Interviewer: The target is a DUF2019 domain-containing protein from Prevotellaceae: MRNIRTIEGALNLFEKNAIIQGEAIISGNYKICNKTHDIITKCINFLKKKNKMDLLLPYLEHKNVSVRYIAASALLPLYTKESKKTLKWIRKKDKSIIGLNAEITLDEWRKEKWMKIIKKLWPKPCVL

The starting nanobody, numbered sequentially along its chain, is: EVQLVESGGGLVQAGGSLRLSCVASGITLRGRLMAWYRQPPGNERDWVATIYKSRILYADSVKGRFTVSRDNAKNTLYLQMNSLEPEDTATYYCWDYDKEIWGQGTLVTVSS

Modelled complex:
């Protein structure tokens, strides 16, 4: 597995693997989807450790919808308004599994907030 | 206790149809994220279809032939399978996302 050593490296790997994951989830390739999920998780954890999660904010308007979705999901606990805006747009505009995932993410966030249980809302592994 | 019980499998000739049922107990199915999977003999489970609220998604291999529906009054998820082919031979499972539970499966065998 590639080692993440720099902030720029983490951002590049995040973007690359988010694009690949979008293609994999649409095609039903769950093995590639899970592999990219593991790499993306490592990138996010690296950025959290460095207090640089804000560097994902521009990805909320990325051309690739999978990058938008994954960034919004990761940012949701920290940048709630901005992330919800992106997820709502994806839910409305995307008819694939990515649009479904945006809807699920918004609903899961609402349930956790209503129950006053704070859990990490990082996307679950690909099980589709 | 939450359970999912599939039924409706059996032997059918190619080109035929079957309707599978997944009856839930311990949870109310309305609006839940549920899926159908299938496991061909000697192979891994493959995704077939997913339903969440009014949104339904199908694997490419079954689009136009299979239809998912949900009867909230009977707490039952259905898989209508038309134009069956021998490649559709598998044990079919329903699955609930939130509880992460599977049913026991129901065998579908499609003969040529």
């Amino acid at each position: 597995m590639r080692n993440i050593r720099t902030i720029e490296g983490a951002l590049n790997l995040f973007e690359k693997n988010a694009i690949i994951q979008g293609e994999a989830i649409i095609s039903g390739n769950y093995k590639i989807c899970n592999k990219t999920h593991d790499i993306i998780t490592k990138c996010i954890n690296f950025l959290k450790k460095k207090n640089k999660m804000d560097l994902l904010l521009p990805y909320l308007e990325h051309k690739n919808v999978s990058v938008r979705y994954i960034a919004a999901s990761a940012l949701l606990p920290l940048y709630t308004k901005e992330s919800k805006k992106t997820l709502k747009w994806i839910r409305k505009k995307d008819k694939s599994i990515i649009g479904l995932n945006a809807e699920i993410t918004l609903d899961e966030w609402r349930k956790e907030k209503w129950m006053k249980i704070i859990k990490k809302l990082w996307p679950k592994p690909c099980v589709l | 206790e939450v359970q999912l019980v599939e039924s409706g499998g059996g032997l059918v000739q190619a080109g035929g149809s079957l309707r599978l049922s997944c009856v839930a107990s311990g949870i109310t199915l309305r609006g839940r994220l549920m899926a159908w999977y299938r496991q061909p003999p000697g192979n891994e489970r493959d995704w077939v279809a997913t339903i969440y609220k009014s949104r339904i998604l199908y694997a490419d291999s079954v689009k136009g032939r299979f239809t998912v529906s949900r009867d909230n009054a009977k707490n039952t998820l259905y898989l209508q399978m038309n134009s069956l082919e021998p490649e559709d031979t598998a044990t079919y499972y329903c699955w609930d996302y939130d509880k992460e539970i599977w049913g026991q499966g129901t065998l579908v065998t499609v003969s040529s």

Designer: All structures and changes in binding here are predictions, not measurements.

Interviewer: The first trial is Y97R in CDR3, where the binder's tyrosine only grazes the target's Glu108 and Lys124. What happens?

Designer: It is predicted to stabilize the complex and becomes the reference, the design to beat. Arg97 only brushes the target's Ile104, Leu121 and Lys124, so its contacts explain little, though a positive charge may suit nearby Glu108.

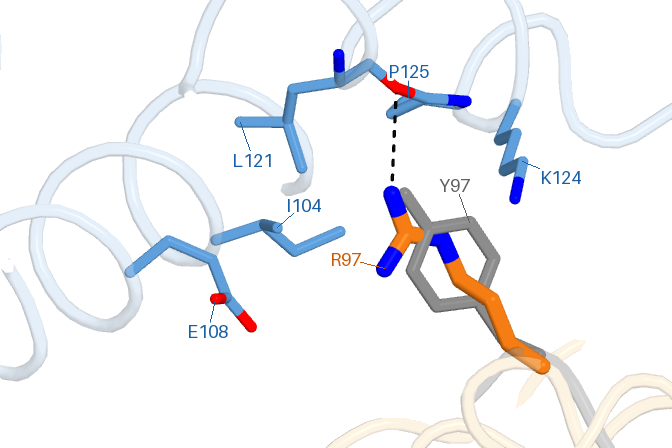
Y97R near the target's Ile104, Glu108 and Lys124, with the old side chain gray, the new one orange and target residues blue. Here and below, any dashes link polar atoms that lie close in one sampled model; only those that persist from model to model count as bonds in the text.

Interviewer: Next come T50I and L57V in CDR2. Thr50 rests on the target's Val127, and Leu57 on its Ser96, Ile97 and Leu100.

Designer: The pair is predicted to stabilize the complex, and both join the reference. The pose shifts: Ile50 meets the target's Ile97 and Leu100, Val57 keeps Ser96 and Leu100, and the binder's Trp47 reaches Ile97. This nonpolar patch probably welcomes isoleucine, though the substitutions share the credit.

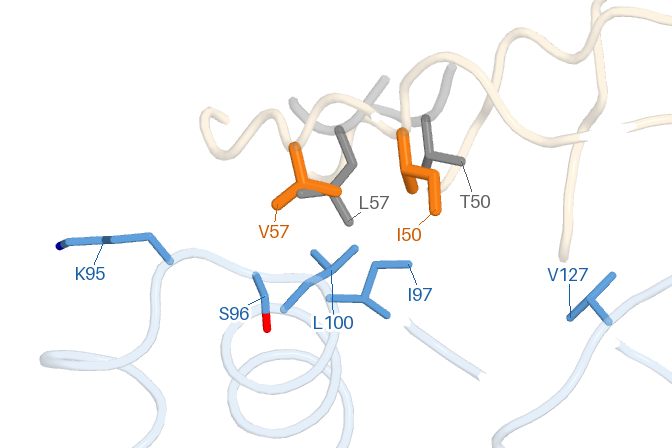
T50I and L57V with the target's Ser96, Ile97, Leu100 and Val127.

Interviewer: What about L33W with Y52F? Leu33, in CDR1, touches the target's Ile104. Tyr52, in CDR2, lies against its Leu100, Glu103, Ile104 and Asp107, hydrogen bonding to the last.

Designer: Together they are predicted to destabilize the complex greatly. Trp33 touches more of the target, but Phe52 lacks the hydroxyl that bonds to Asp107, and the binder's Lys53 loses its salt bridge to Glu103. Those polar losses may outweigh the added packing.

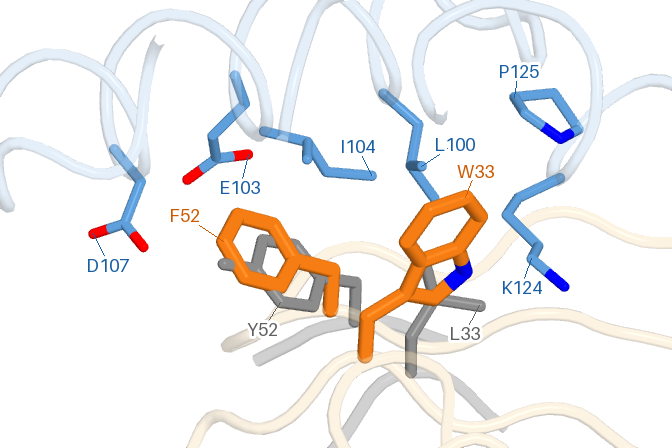
L33W and Y52F with the target's Leu100, Glu103, Ile104 and Asp107.

Interviewer: And M34I, at a CDR1 position with no steady target contact?

Designer: Predicted stability is essentially unchanged, so the reference stays. Ile34 makes no lasting contact either.

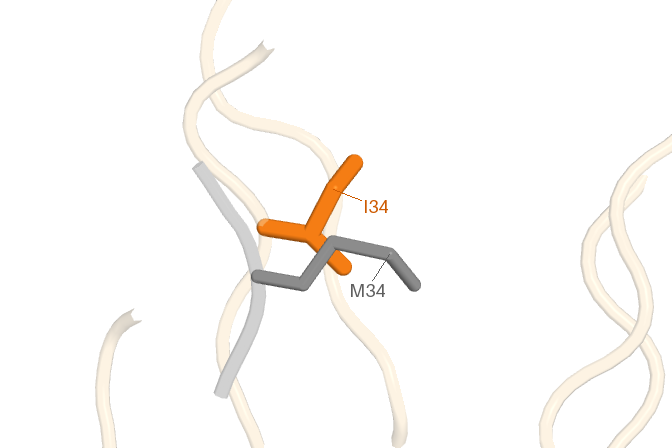
M34I, with no target residue close enough to draw.

Interviewer: Now R55K with R97N. In CDR2, Arg55 hydrogen bonds to the backbone of the target's Arg91, leans on Leu100 and forms a salt bridge with Glu103. In the current reference, Arg97 pairs with the target's Glu108.

Designer: This trial is predicted to destabilize the complex. Lys55 keeps Leu100 and the salt bridge but drops the backbone bond, while Asn97 has no steady partner. Either loss could be responsible.

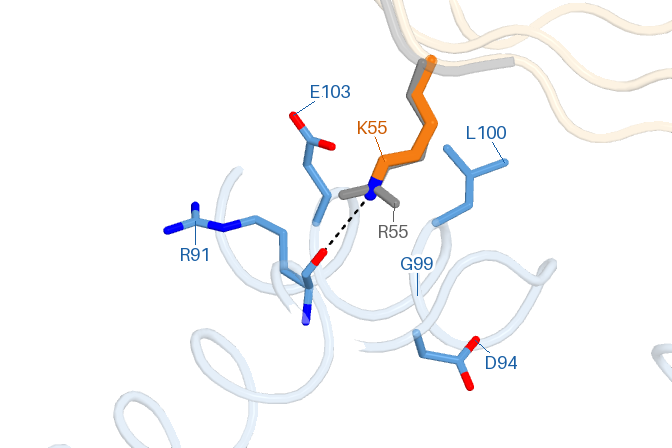
R55K near the target's Arg91, Leu100 and Glu103.

Interviewer: How do K53N and V57Q fare? The CDR2 residue Lys53 forms salt bridges with the target's Glu103 and Asp107, and Val57 sits on its Ser96 and Leu100.

Designer: A large destabilization is predicted. Asn53 offers only a hydrogen bond to Glu103. Gln57 bonds to the backbone of the target's Lys95, but both it and the binder's Ile50 lose Leu100. Neutral hydrogen bonds seem a poor trade for charge pairing and nonpolar packing.

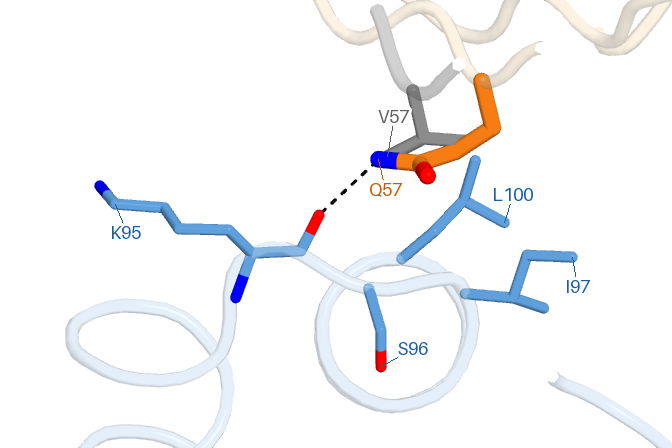
V57Q beside the target's Lys95, Ser96, Ile97 and Leu100.

Interviewer: Take R55Q alone, replacing the arginine that links the target's Arg91 backbone, Leu100 and Glu103.

Designer: It is predicted to destabilize the complex severely. Gln55 retains only the Leu100 contact. Shorter and uncharged, it gives up both the salt bridge and the backbone bond, which suggests that these matter a great deal.

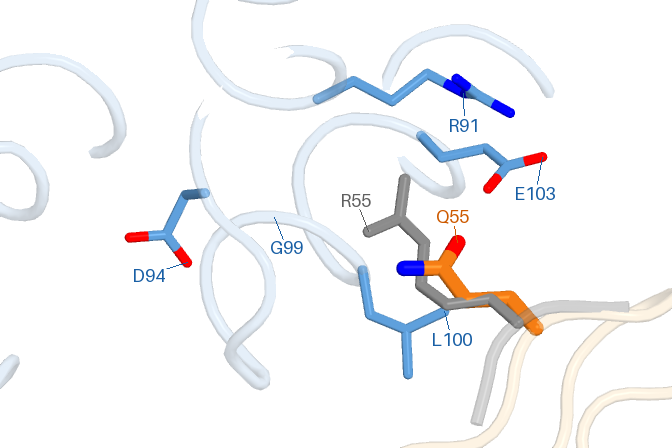
R55Q with the target's Arg91, Leu100 and Glu103.

Interviewer: Then Y52H with R97E. Tyr52 bonds to the target's Asp107, and Arg97 pairs with its Glu108.

Designer: The prediction is a much less stable complex. His52 keeps most of the packing but loses Asp107, and the binder's Lys53 again parts from Glu103. Glu97 pairs with the target's Lys120 instead of Glu108, which apparently cannot make up for the losses.

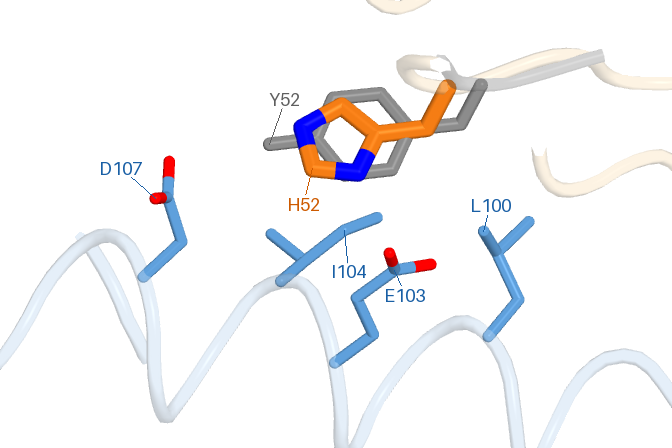
Y52H against the target's Leu100, Glu103, Ile104 and Asp107.

Interviewer: What do Y52V and V57W do? Both original residues touch the target's Leu100, with Tyr52 also reaching Asp107 and Val57 reaching Ser96.

Designer: They are predicted to destabilize the complex heavily, and no reliable binding arrangement emerges, so new contacts are unknown. Losing one ring and forcing in another where valine sat might each spoil the fit.

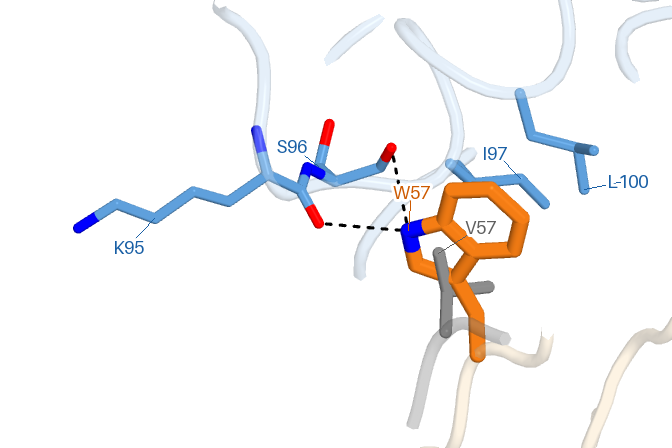
V57W near the target's Ser96, Ile97 and Leu100.

Interviewer: Consider Y52I with R55S. Tyr52 hydrogen bonds to the target's Asp107, and Arg55 to its Arg91 backbone, while both engage Glu103.

Designer: Marked destabilization is predicted, with the binder's placement too uncertain to read. Isoleucine has no hydroxyl and serine no charge, so two polar anchors plausibly go at once.

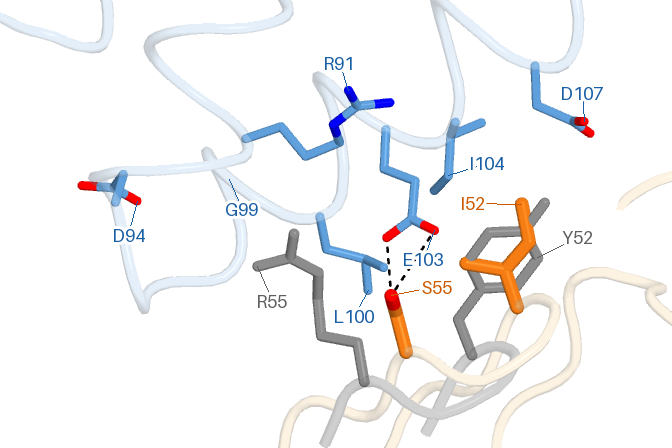
Y52I and R55S with the target's Arg91, Glu103 and Asp107.

Interviewer: And I50L with R55Y? Ile50 covers the target's Ile97 and Leu100, and Arg55 ties its Glu103 to the Arg91 backbone.

Designer: These are predicted to destabilize the complex considerably. Leu50 keeps the same partners, whereas Tyr55 lies against Leu100 and Glu103 with neither salt bridge nor backbone bond. Position 55 is the likelier cause, although the leucine is not tested alone.

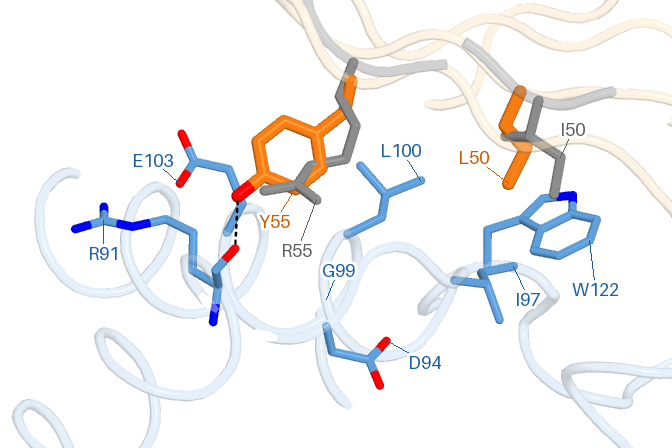
I50L and R55Y with the target's Arg91, Ile97, Leu100 and Glu103.

Interviewer: Next is Y52K with V57A. Tyr52 spans the target's helix from Leu100 to Asp107, and Val57 touches its Ser96 and Leu100.

Designer: The complex is predicted to be far less stable, and the modelled pose cannot be trusted. Lysine might seem suited to the target's acidic residues, but it lacks a flat packing surface, and alanine offers less than valine. That explanation remains conjecture.

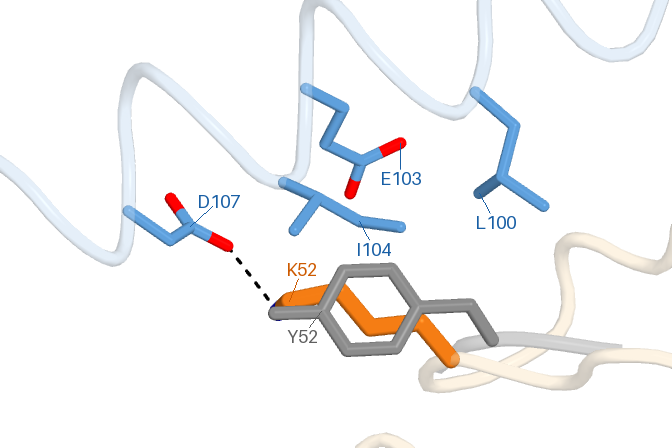
Y52K near the target's Leu100, Glu103, Ile104 and Asp107.

Interviewer: How about Y52G with R55H? These replace the ring bonded to the target's Asp107 and the arginine paired with its Glu103.

Designer: They are predicted to destabilize the complex sharply. The pose moves, and Gly52 hardly reaches Glu103. His55 hydrogen bonds to the target's Glu103 and the backbones of Arg91 and Asp94, yet neither it nor the binder's Lys53 forms a salt bridge with Glu103. The new bonds apparently cannot replace the ring and charge pairs.

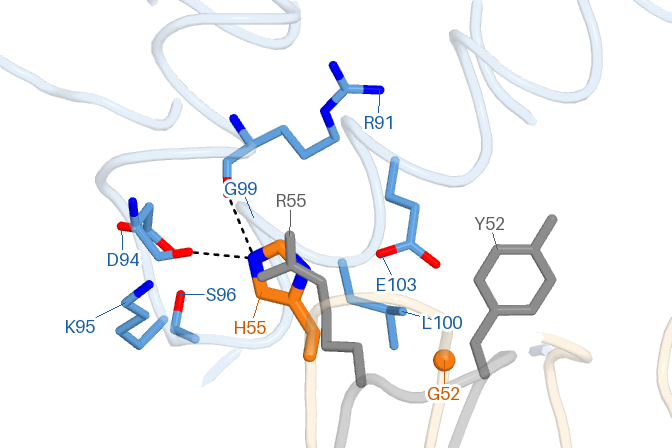
Y52G and R55H with the target's Arg91, Asp94, Leu100 and Glu103.

Interviewer: Now L33W with V57Y. Leu33 meets the target's Ile104, and Val57 its Ser96 and Leu100.

Designer: Here the prediction is a steep loss of stability. Trp33 still touches only Ile104. Tyr57 adds the target's Ile97, but the binder's Ile50 loses both Ile97 and Leu100. The added bulk may keep Ile50 from seating.

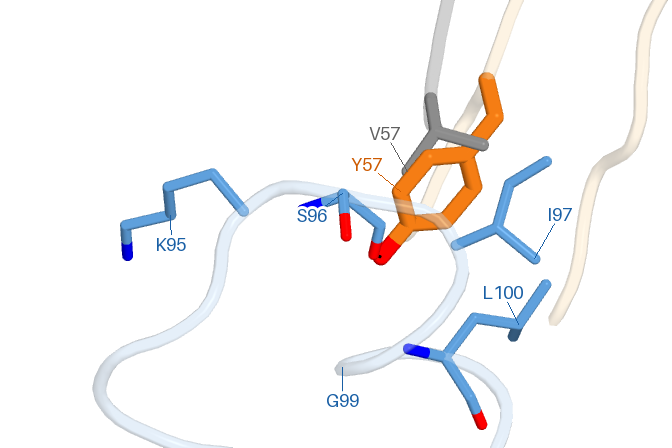
V57Y beside the target's Ser96, Ile97 and Leu100.

Interviewer: What of M34I together with I56K in CDR2? Neither original residue has a steady target contact.

Designer: This combination is predicted to stabilize the complex, and both substitutions enter the reference. Neither new residue holds on to the target, so direct contacts do not explain the gain. M34I alone makes no real difference, which points to Lys56 or to the pairing.

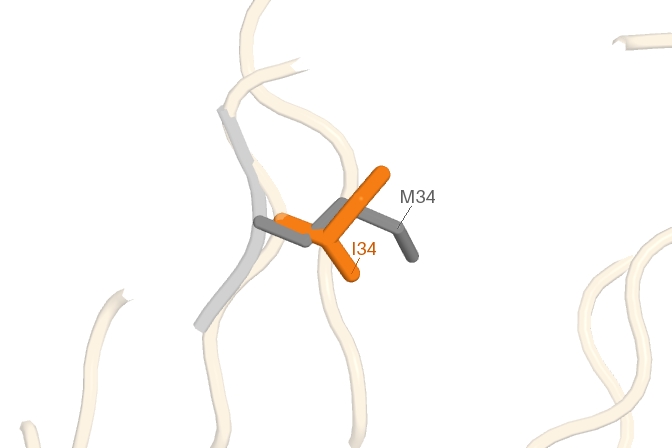
M34I, with no target residue near enough to show.

Interviewer: Then Y52F with R55N. In this reference, Tyr52 still bonds to the target's Asp107, and Arg55 bonds to the backbones of both Arg91 and Asp94, besides touching Leu100 and pairing with Glu103.

Designer: Strong destabilization is predicted. The pose shifts, Phe52 packs without its hydrogen bond, and Asn55 keeps just a hydrogen bond to Glu103. The binder's Lys53 and Glu44 also lose salt bridges, to the target's Glu103 and Lys31 respectively. The polar network seems to unravel.

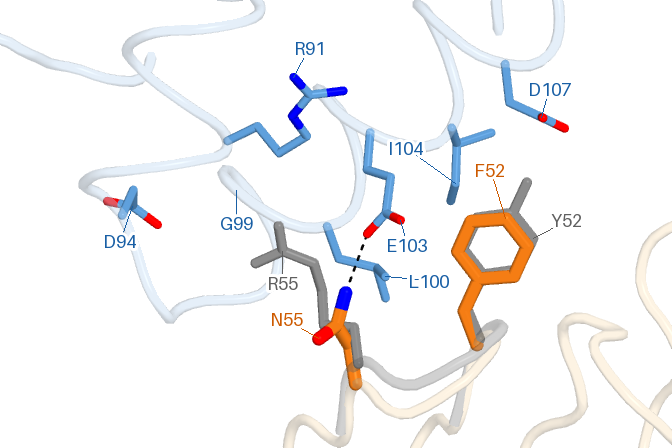
Y52F and R55N with the target's Arg91, Asp94, Glu103 and Asp107.

Interviewer: V57L restores the starting residue where valine now touches only the target's Leu100. What follows?

Designer: It is predicted to destabilize the complex, even though Leu57 reaches the target's Ser96 and Ile97 as well. The binder's Asp98 also comes near the target's Glu108, a like charge. Compact valine may let the surrounding interface settle better.

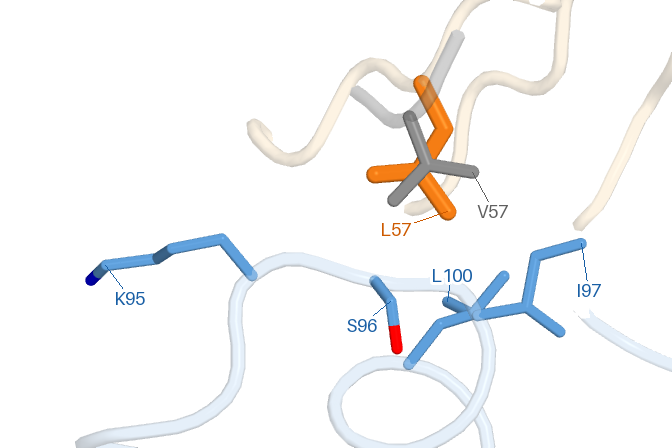
V57L against the target's Ser96, Ile97 and Leu100.

Interviewer: And R55K by itself? The arginine holds the target's Arg91 and Asp94 backbones, Leu100 and Glu103.

Designer: Even this conservative substitution is predicted to destabilize the complex greatly. Lys55 keeps the salt bridge, the packing and the Arg91 bond, but loses Asp94. Charge alone seems insufficient, perhaps because arginine's broad guanidinium group can serve more partners at once.

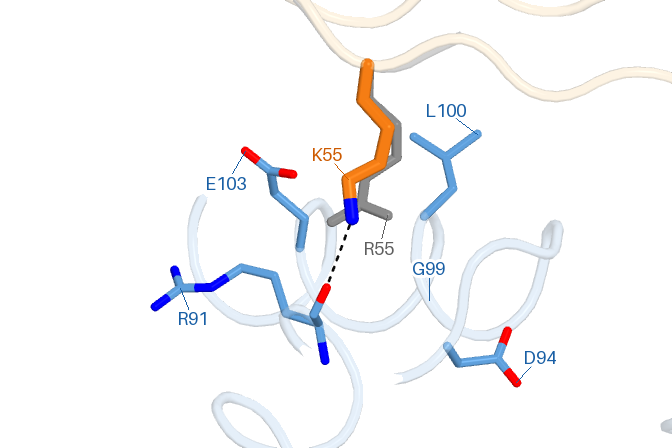
R55K among the target's Arg91, Asp94, Leu100 and Glu103.

Interviewer: What about R55H with R97Y? Arg55 has those same partners, while Arg97 touches the target's Ile104, pairs with Glu108 and sits near the like-charged Lys124.

Designer: A major destabilization is predicted. His55 merely skims Leu100 and Glu103, and Tyr97 rests on Lys124. Both arginines' salt bridges and the backbone bonds are gone, probably accounting for the drop.

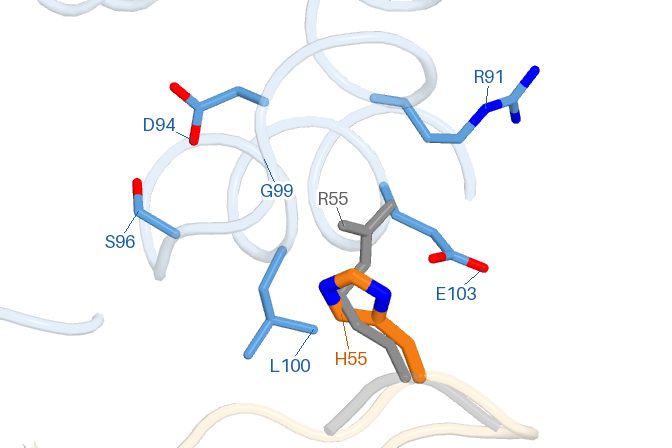
R55H near the target's Arg91, Asp94, Leu100 and Glu103.

Interviewer: Which design comes out best overall?

Designer: The one carrying M34I, T50I, I56K, L57V and Y97R. It is predicted to form a much more stable complex than the starting nanobody, with a confidently modelled interface. Its sequence is: EVQLVESGGGLVQAGGSLRLSCVASGITLRGRLIAWYRQPPGNERDWVAIIYKSRKVYADSVKGRFTVSRDNAKNTLYLQMNSLEPEDTATYYCWDRDKEIWGQGTLVTVSS

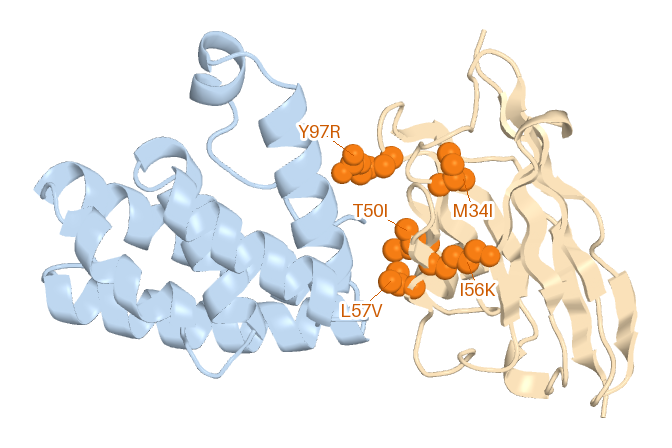
The whole final complex, with the target pale blue, the binder pale orange and side chains that differ from the start as orange spheres.

Interviewer: So what does this target want from a binder?

Designer: The predictions favor a binder that matches both the nonpolar and the acidic residues along the target's helix from Ile97 to Glu108, mainly through CDR2.

The clearest preference is arginine at binder position 55, combining a salt bridge to the target's Glu103, backbone hydrogen bonds and packing on Leu100. Tyrosine appears favored at 52, with its ring on the helix and its hydroxyl on the target's Asp107, though its replacements all come with a second substitution. The same caveat applies to the binder's Lys53, which pairs with Glu103 and Asp107. Arginine at 97 is favored over tyrosine and ends up paired with the target's Glu108.

For the target's Ile97 and Leu100, the predictions favor aliphatic partners: isoleucine at binder position 50 and compact valine at 57. The binder's Leu33 covers Ile104, and its framework contributes Trp47 on Ile97, Tyr37 and Trp102 on Leu128, and Glu44 opposite Lys31. Ile34 and Lys56 are favored together, for reasons the contacts leave open.

The predictions argue against removing positive charge opposite the acidic residues, giving up tyrosine's ring or hydroxyl at 52, and adding bulk at 57 or, less certainly, at 33. Touching more of the target does not by itself improve predicted binding.